The target is a bacterial (p)ppGpp synthase/HD superfamily hydrolase, possibly a single domain of it: MIVETAKAIARKYHQGQADKARVDYFSGHLTAVASQFHDNELAKAIAYLHDIIEDCDIAPKQLESELMAGGITEQKASTISRVVQLLTKPDVDYFAYLETVKADPLAKVVKLADLTHNMDRSRLNSVSEKDEMRLAKYAKAYAFLTDRHNNPQPTP

The starting design is a 67-residue minibinder: SPPPRMTPEQLRELIRAVRESARANRMDSRALVKQFKELVFAYPHLTEEQFDELERVFLELIEEARQ

Predicted structure:
Amino acid sequence: MIVETAKAIARKYHQGQADKARVDYFSGHLTAVASQFHDNELAKAIAYLHDIIEDCDIAPKQLESELMAGGITEQKASTISRVVQLLTKPDVDYFAYLETVKADPLAKVVKLADLTHNMDRSRLNSVSEKDEMRLAKYAKAYAFLTDRHNNPQPTP
Amino acid sequence: SPPPRMTPEQLRELIRAVRESARANRMDSRALVKQFKELVFAYPHLTEEQFDELERVFLELIEEARQ
Repeated sequence: MIVETAKAIARKYHQGQADKARVDYFSGHLTAVASQFHDNELAKAIAYLHDIIEDCDIAPKQLESELMAGGITEQKASTISRVVQLLTKPDVDYFAYLETVKADPLAKVVKLADLTHNMDRSRLNSVSEKDEMRLAKYAKAYAFLTDRHNNPQPTP
Repeated sequence: SPPPRMTPEQLRELIRAVRESARANRMDSRALVKQFKELVFAYPHLTEEQFDELERVFLELIEEARQ
């Protein structure tokens, strides 16, 4: 129920969108990320929806309303919308964004699944220098999110 | 206090050093990509803007090396 509602919303809003390899965004990237979750229905739903605010010009409150219209409880719809919002890159400091994601267990596991798919070199026919440099950014983010002691730097 | 971030001046000095080294060593595209990866992991607190600027500089150097 939760996953099927999230999947339907993602399919609707990402209709016609393709990734940089010209693969359908919903059936490609979003499905690949969501398929990494089996028993965690909230994480799976969030995985389908993780780019919807960034890519589709939908506000977090609108997403919450769409989820409830699909039969999801207010509490779960609020949780999904909040975590999707955390996963939406702000215009500000990328490092601060990753710190926020690292601190939320649902955001963290979904972001790690997202990065895993983004780092999958088999998706590309050839890997350009720009692709190699982008892969390095993903690898650094992954290392930061999985590091318990050395990343982030100590704060007061 | 919060962890220090690279200042705009430190980034400019890094970029200057990168350009000088790449040209002095006549680095090809493969070597430039390798150096970019090493720098990304050596500097723990690169902002997205700093990352984008380093990426831009390295793409320029790669293009120069191809000419």

The target site is mostly helical. It offers the nonpolar side chains of Tyr94, Phe95, Met133, Ala136 and Ala139 among the charges of Asp93, Glu129, Glu132, Lys137 and Lys140, and the binder meets it mainly with helices 2 and 3. Throughout, residues numbered up to 67 belong to the binder and higher numbers to the target. All structures and effects described here are computed predictions that no experiment has verified. Each mutant is made from, and compared with, the best design so far, called the baseline.

With p.Lys37Tyr + p.Glu55Ala in place, predicted binding rises sharply. In helix 2, Lys37 gives up its salt bridge to Glu132, and the tyrosine lies against Ala136, whose small side chain plausibly leaves room for a ring. In helix 3, Ala55 still touches Met133, without holding a charge beside that nonpolar group. The binder also shifts: Phe36 reaches Ala136, Glu48 forms a backbone hydrogen bond with Asp93 despite their like charges, and His45 leaves Phe95. Neither substitution can be credited alone, and both enter the baseline.

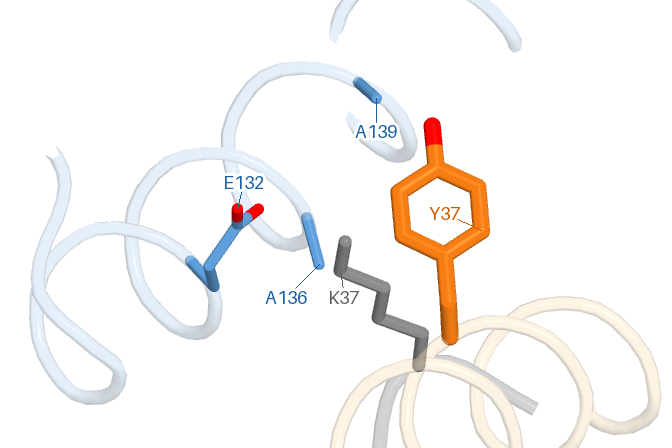
The p.Lys37Tyr substitution beside Glu132, Ala136 and Ala139, with the old side chain gray, the new one orange and target residues blue. The close-ups each come from a single predicted structure, whose polar contacts are dashed; the description keeps to bonds found in a majority of the models.

The p.Phe36Met + p.Val40Glu + p.Arg66Gly mutant is judged in the model to bind far worse than the baseline. It cannot be placed reliably, so its contacts are unknown. It removes the ring resting on Met133 and Ala136, charges the helix 2 residue whose backbone binds Lys140, and deletes the salt bridge from helix 3 to Glu129. Any of these could contribute.

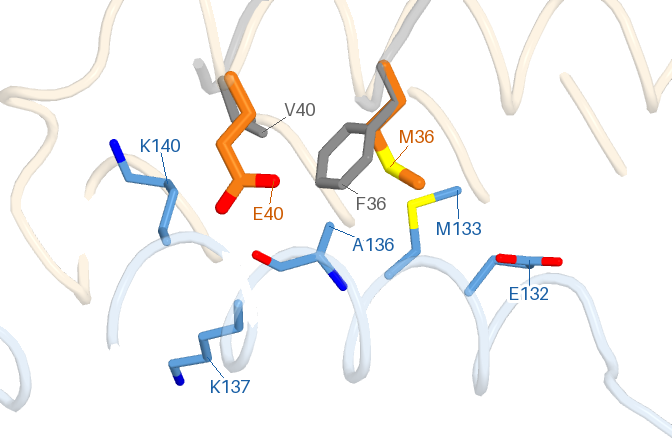
The p.Val40Glu and p.Phe36Met substitutions laid onto the earlier pose, near Met133, Ala136 and Lys140.

Next to the baseline, p.Pro4Gly + p.Pro44Lys + p.Arg66Lys is predicted to bind better. Loop position 4 has no lasting target contact with either residue, loop position 44 only grazes Lys140 in both, and Lys66 keeps the salt bridge to Glu129. These contacts do not explain the gain. All three substitutions are carried into the new baseline.

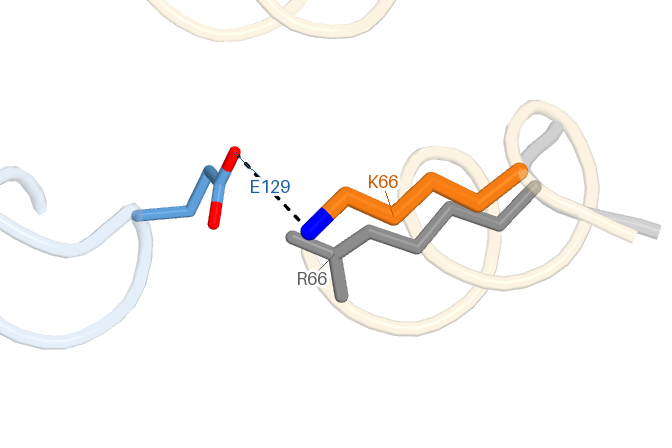
The p.Arg66Lys substitution beside Glu129.

Introducing p.Ala55Met + p.Phe58Ile greatly weakens predicted binding. Both helix 3 residues now pack against Met133, which Phe58 scarcely reached. Further along the interface, Glu48 loses its hydrogen bonds with Asp93 and Tyr94, while salt bridges form from Glu48 to Lys89 and from Arg5 to Asp93. Added bulk over Met133 may unsettle the way the helix lies, and the baseline is kept.

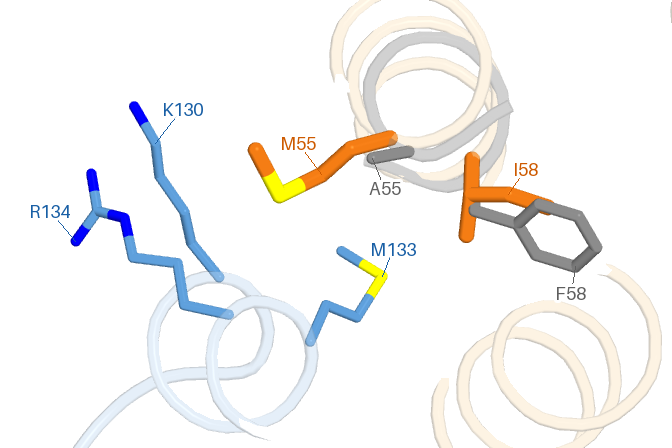
The p.Ala55Met and p.Phe58Ile substitutions near Lys130, Met133 and Arg134.

For p.Glu48Trp + p.Phe51Val, the model indicates severely impaired binding. In the baseline, Glu48 of helix 3 hydrogen bonds with Asp93 and the backbone of Tyr94 and pairs with Lys137. Tryptophan trades these polar links for packing against Tyr94, Phe95, Leu98, Lys140 and Ala141. The smaller Val51 keeps Lys137 and Lys140 but loses Phe95 and Ala136. The new nonpolar contacts, including one from Phe58 to Met133, apparently cannot make up for the combined losses.

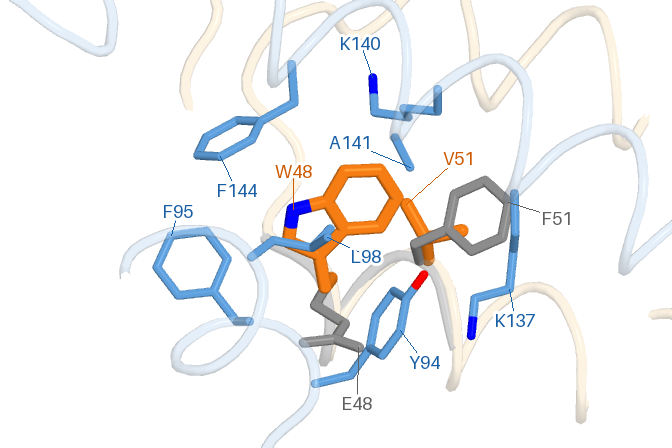
The p.Glu48Trp and p.Phe51Val substitutions near Tyr94, Phe95, Lys137 and Lys140, with the old binder laid onto the new pose.

The p.Lys44Thr + p.Ala55Trp + p.Leu59Lys mutant probably binds much less strongly, according to the model. Position 44 remains marginal. Trp55 spreads over Lys130, Met133 and Arg134, but Lys59 largely abandons the leucine's packing against Glu129, Lys130 and Met133. Phe51 loses Ala136 and Lys140, and Asp52 its salt bridge to Lys137, although Ser29 and Tyr37 gain contacts. A large residue at 55 again accompanies disruption elsewhere on helix 3, and a positive charge at 59 may also sit poorly near Lys130.

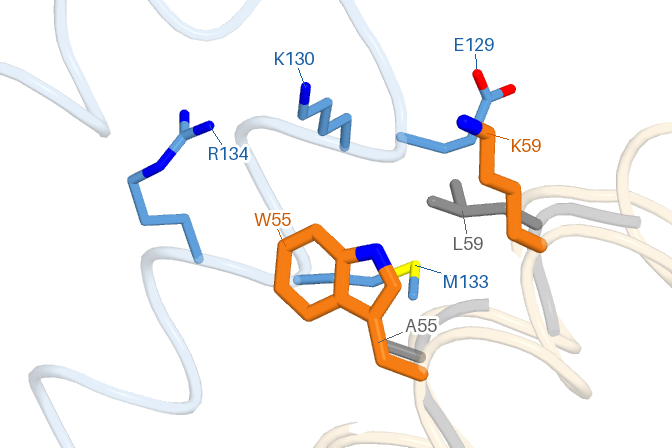
The p.Ala55Trp and p.Leu59Lys substitutions near Glu129, Lys130, Met133 and Arg134.

With p.Phe36Leu + p.Glu48Asp + p.Ile62Leu, predicted binding falls steeply, and no dependable pose emerges. Each substitution is chemically mild, yet each alters a contact residue: the ring over Met133 and Ala136, the acid beside Lys137, and the helix 3 isoleucine against Glu129. Preserving chemical class may not be enough when length and shape change at several points.

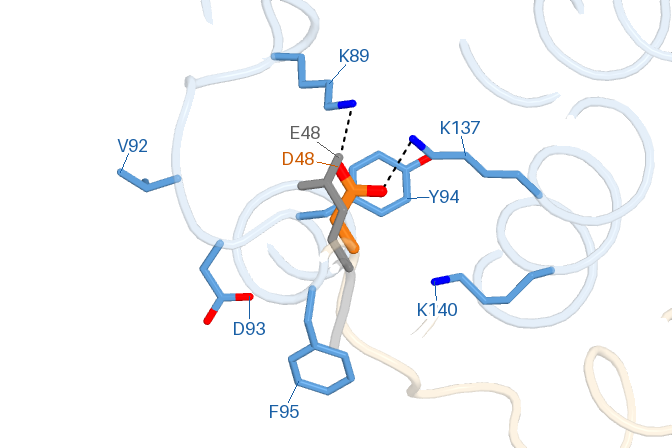
The p.Glu48Asp substitution near Asp93, Tyr94 and Lys137.

Compared with the baseline, p.Thr47Asn + p.Glu48Tyr is judged far worse in modelled binding. Its position on the target is uncertain. Loop residue Thr47 only brushes Asp93 and Phe95, so the likelier cause is the loss of the well-connected Glu48, whose charge tyrosine cannot supply.

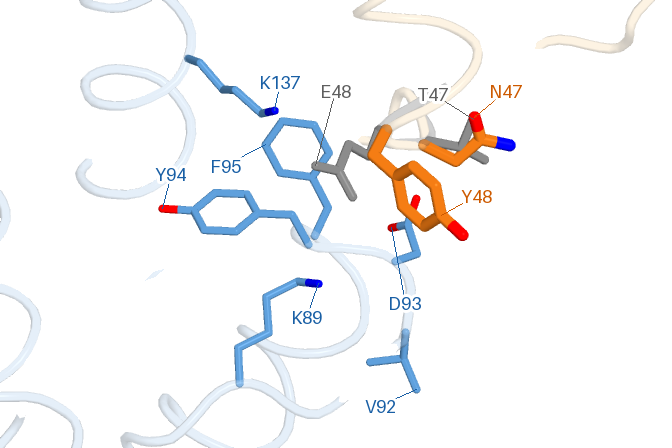
The p.Glu48Tyr and p.Thr47Asn substitutions laid onto the earlier pose, near Asp93, Tyr94, Phe95 and Lys137.

The p.Val40Gln + p.Leu46Thr + p.Glu48Tyr mutant is expected to bind much worse than the baseline. Tyr48 packs against Tyr94, Leu98, Lys137 and Lys140 and hydrogen bonds to the backbone of Ala141, but the glutamate's polar links are gone. Lys140 also changes partners, bonding to Thr46 and the backbone of Lys44 in the loop instead of the backbones of residues 40 and 43. Phe41 comes away from Ala139 and Lys140. The rearranged contacts seem a poor exchange for the original ones.

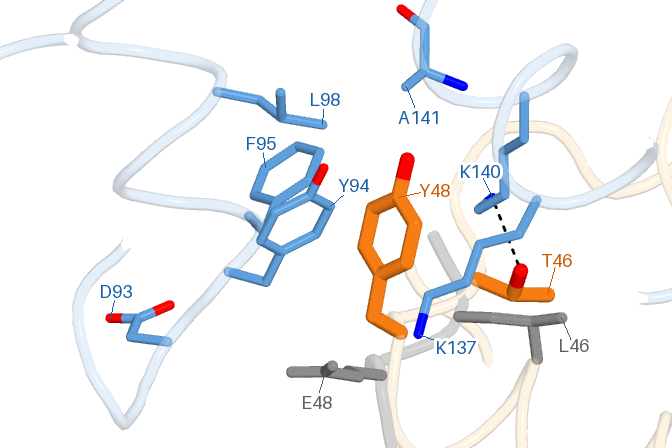
The p.Glu48Tyr and p.Leu46Thr substitutions near Tyr94, Leu98, Lys137, Lys140 and Ala141.

The combination p.Ser29Met + p.Phe36Leu + p.Leu59Phe markedly weakens computed binding and leaves the pose unresolved. Ser29 in helix 2 hardly meets Glu129, whereas Phe36 and Leu59 both rest on Met133. Shrinking one and enlarging the other may spoil the fit around that methionine, even though both stay hydrophobic.

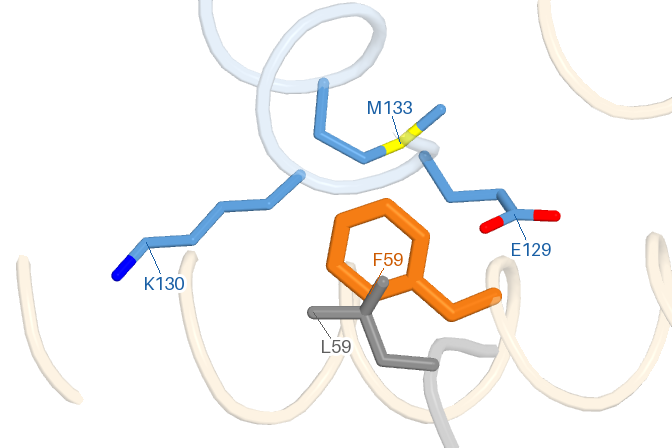
The p.Leu59Phe substitution near Glu129, Lys130 and Met133.

The prediction for p.Phe51Lys + p.Leu59Met is heavily impaired binding, with no trustworthy placement. Phe51 normally lies among Phe95, Ala136, Lys137 and Lys140. A lysine there removes the ring and would bring a positive charge near the target's lysines. This is a plausible cause, though the exchange of Leu59 for a more flexible side chain may add to it.

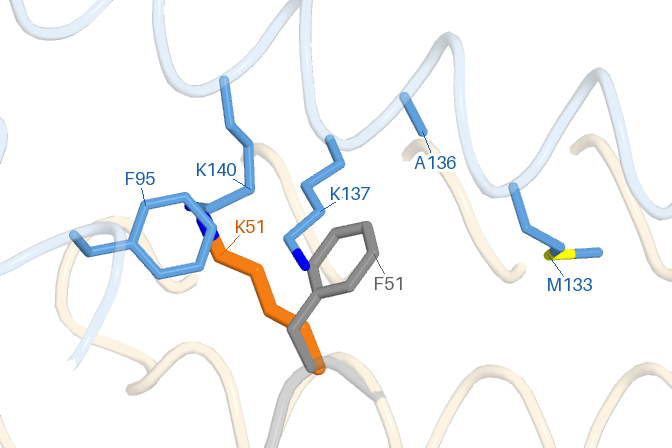
The p.Phe51Lys substitution laid onto the earlier pose, near Phe95, Ala136, Lys137 and Lys140.

In the model, p.Val40Ala + p.Lys66Ala probably binds far less strongly. Ala40 retains the backbone hydrogen bond to Lys140, but Ala66 cannot reach Glu129, and a new salt bridge between Glu48 and Lys89 does not appear to compensate. The missing charge pair at 66 is the most visible explanation, although valine may also help support helix 2.

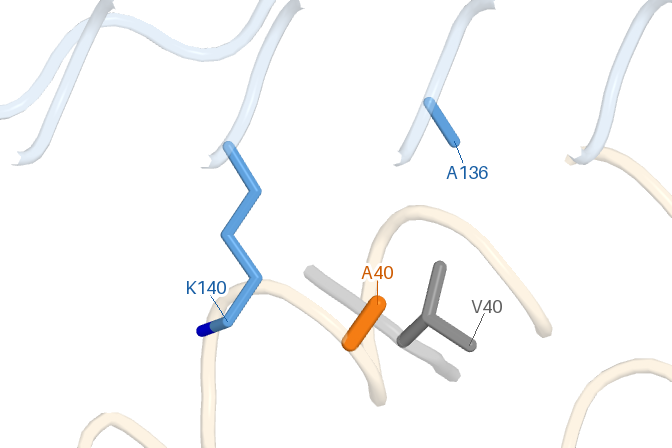
The p.Val40Ala substitution beside Ala136 and Lys140.

With p.Val33Ile + p.Glu48Asp in place, predicted binding falls, though less drastically than for the other losses so far. Ile33 in helix 2 keeps Glu132 but loses Glu129. Asp48 preserves the hydrogen bonds with Asp93 and Tyr94 and the salt bridge to Lys137, which may limit the damage. Phe51, however, loses its packing on Phe95, Ala136 and Lys140, perhaps because the shorter acid draws helix 3 into a different position.

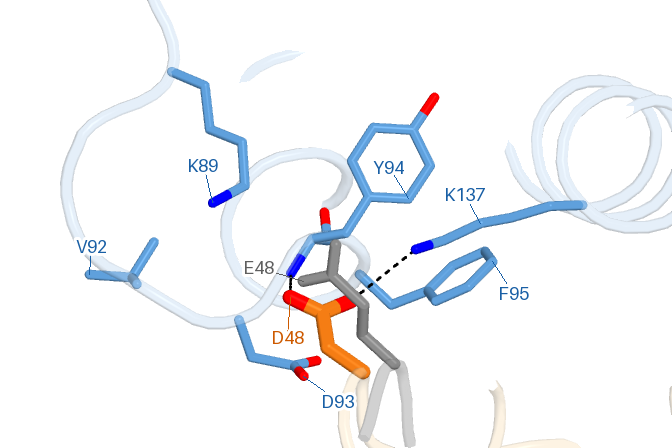
The p.Glu48Asp substitution near Asp93, Tyr94, Phe95 and Lys137.

The p.Ser29Thr + p.Tyr37Arg + p.His45Arg mutant is judged about equivalent to the baseline in predicted binding, and is not carried forward. Positions 29 and 45 have little contact before or after. By contrast, the baseline's Tyr37 hydrogen bonds with Arg121, Glu132 and the backbone of Ala136 and packs on the latter two residues, while Arg37 only skims Ala136. The contacts do not account for the level result, which suggests that tyrosine is not indispensable here.

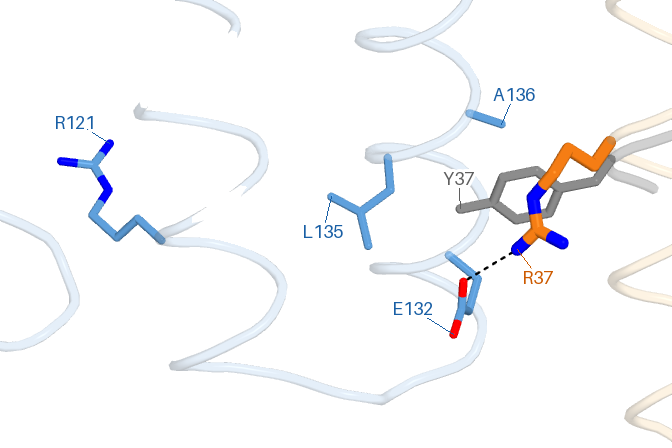
The p.Tyr37Arg substitution near Arg121, Glu132, Leu135 and Ala136.

Relative to the baseline, p.Tyr37Phe + p.Phe41Val + p.Ala42Arg is predicted to bind far worse. In helix 2, Phe37 packs against Glu132, Leu135 and Ala136 without the tyrosine's hydrogen bonds, Val41 falls short of Ala139 and Lys140, and position 42 stays clear of the target. Since the arginine mutant loses the same hydrogen bonds at little apparent cost, removal of the Phe41 ring is the stronger suspect, though it is not tested alone.

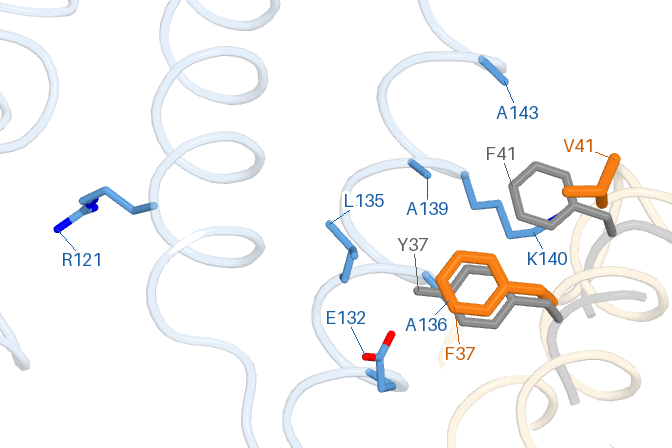
The p.Tyr37Phe and p.Phe41Val substitutions near Glu132, Ala136, Ala139 and Lys140.

Introducing p.Val40Trp + p.Leu46Phe + p.Phe51Ile greatly weakens modelled binding, and the binder finds no reliable pose. Large rings replace Val40, next to Lys140, and Leu46, at the edge of Phe95, while position 51 loses its own ring. Crowding and lost packing could both be involved.

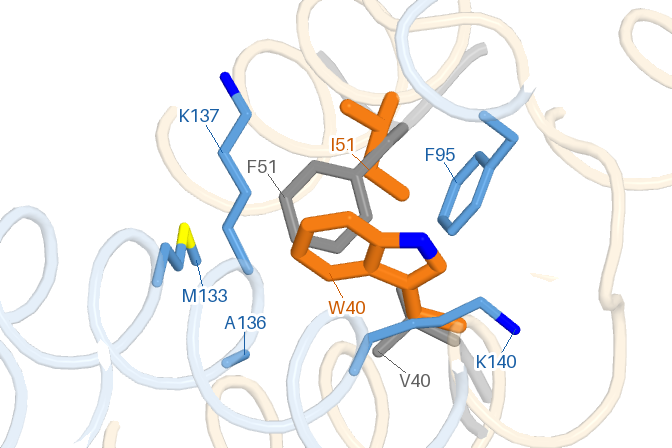
The p.Phe51Ile and p.Val40Trp substitutions near Phe95, Ala136, Lys137 and Lys140.

The best design overall is p.Pro4Gly + p.Lys37Tyr + p.Pro44Lys + p.Glu55Ala + p.Arg66Lys. It has a confidently modelled interface and is predicted to bind far better than the starting design.

Its sequence is: SPPGRMTPEQLRELIRAVRESARANRMDSRALVKQFYELVFAYKHLTEEQFDELARVFLELIEEAKQ

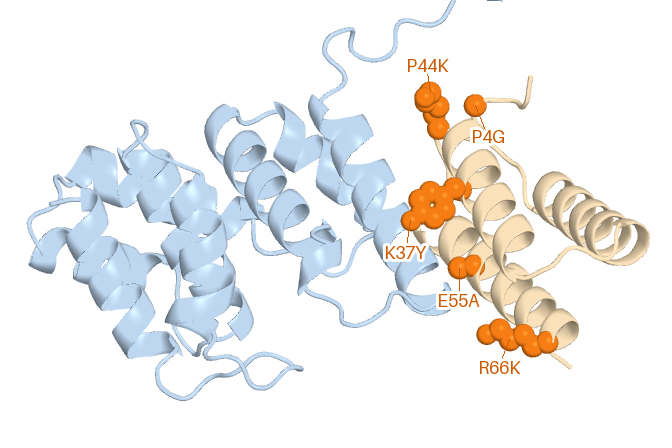
The final complex, with the target pale blue, the binder pale orange and side chains that differ from the start as orange spheres.

Because substitutions were made in groups, the preferences at single positions remain inferences. The predictions favor a binder that lays aromatic rings along the target's helical face: Phe36 on Met133 and Ala136, Phe41 on Ala139 and Lys140, and Phe51 among Phe95, Ala136, Lys137 and Lys140. Tyrosine suits position 37, although a mutant with arginine does about as well. Near Met133 and Glu129, they favor a small residue at 55 and the aliphatic Val33, Leu59 and Ile62. The preferred polar anchors are glutamate at 48 for Asp93, Tyr94 and Lys137, Asp52 for Lys137, and a positive side chain at 66 for Glu129, together with backbone hydrogen bonds from Val40 and Tyr43 to Lys140. The predictions argue against bulk at 55, aromatic residues at 48, replacement of Val40 and removal of the contacting phenylalanines, even when such changes create new contacts.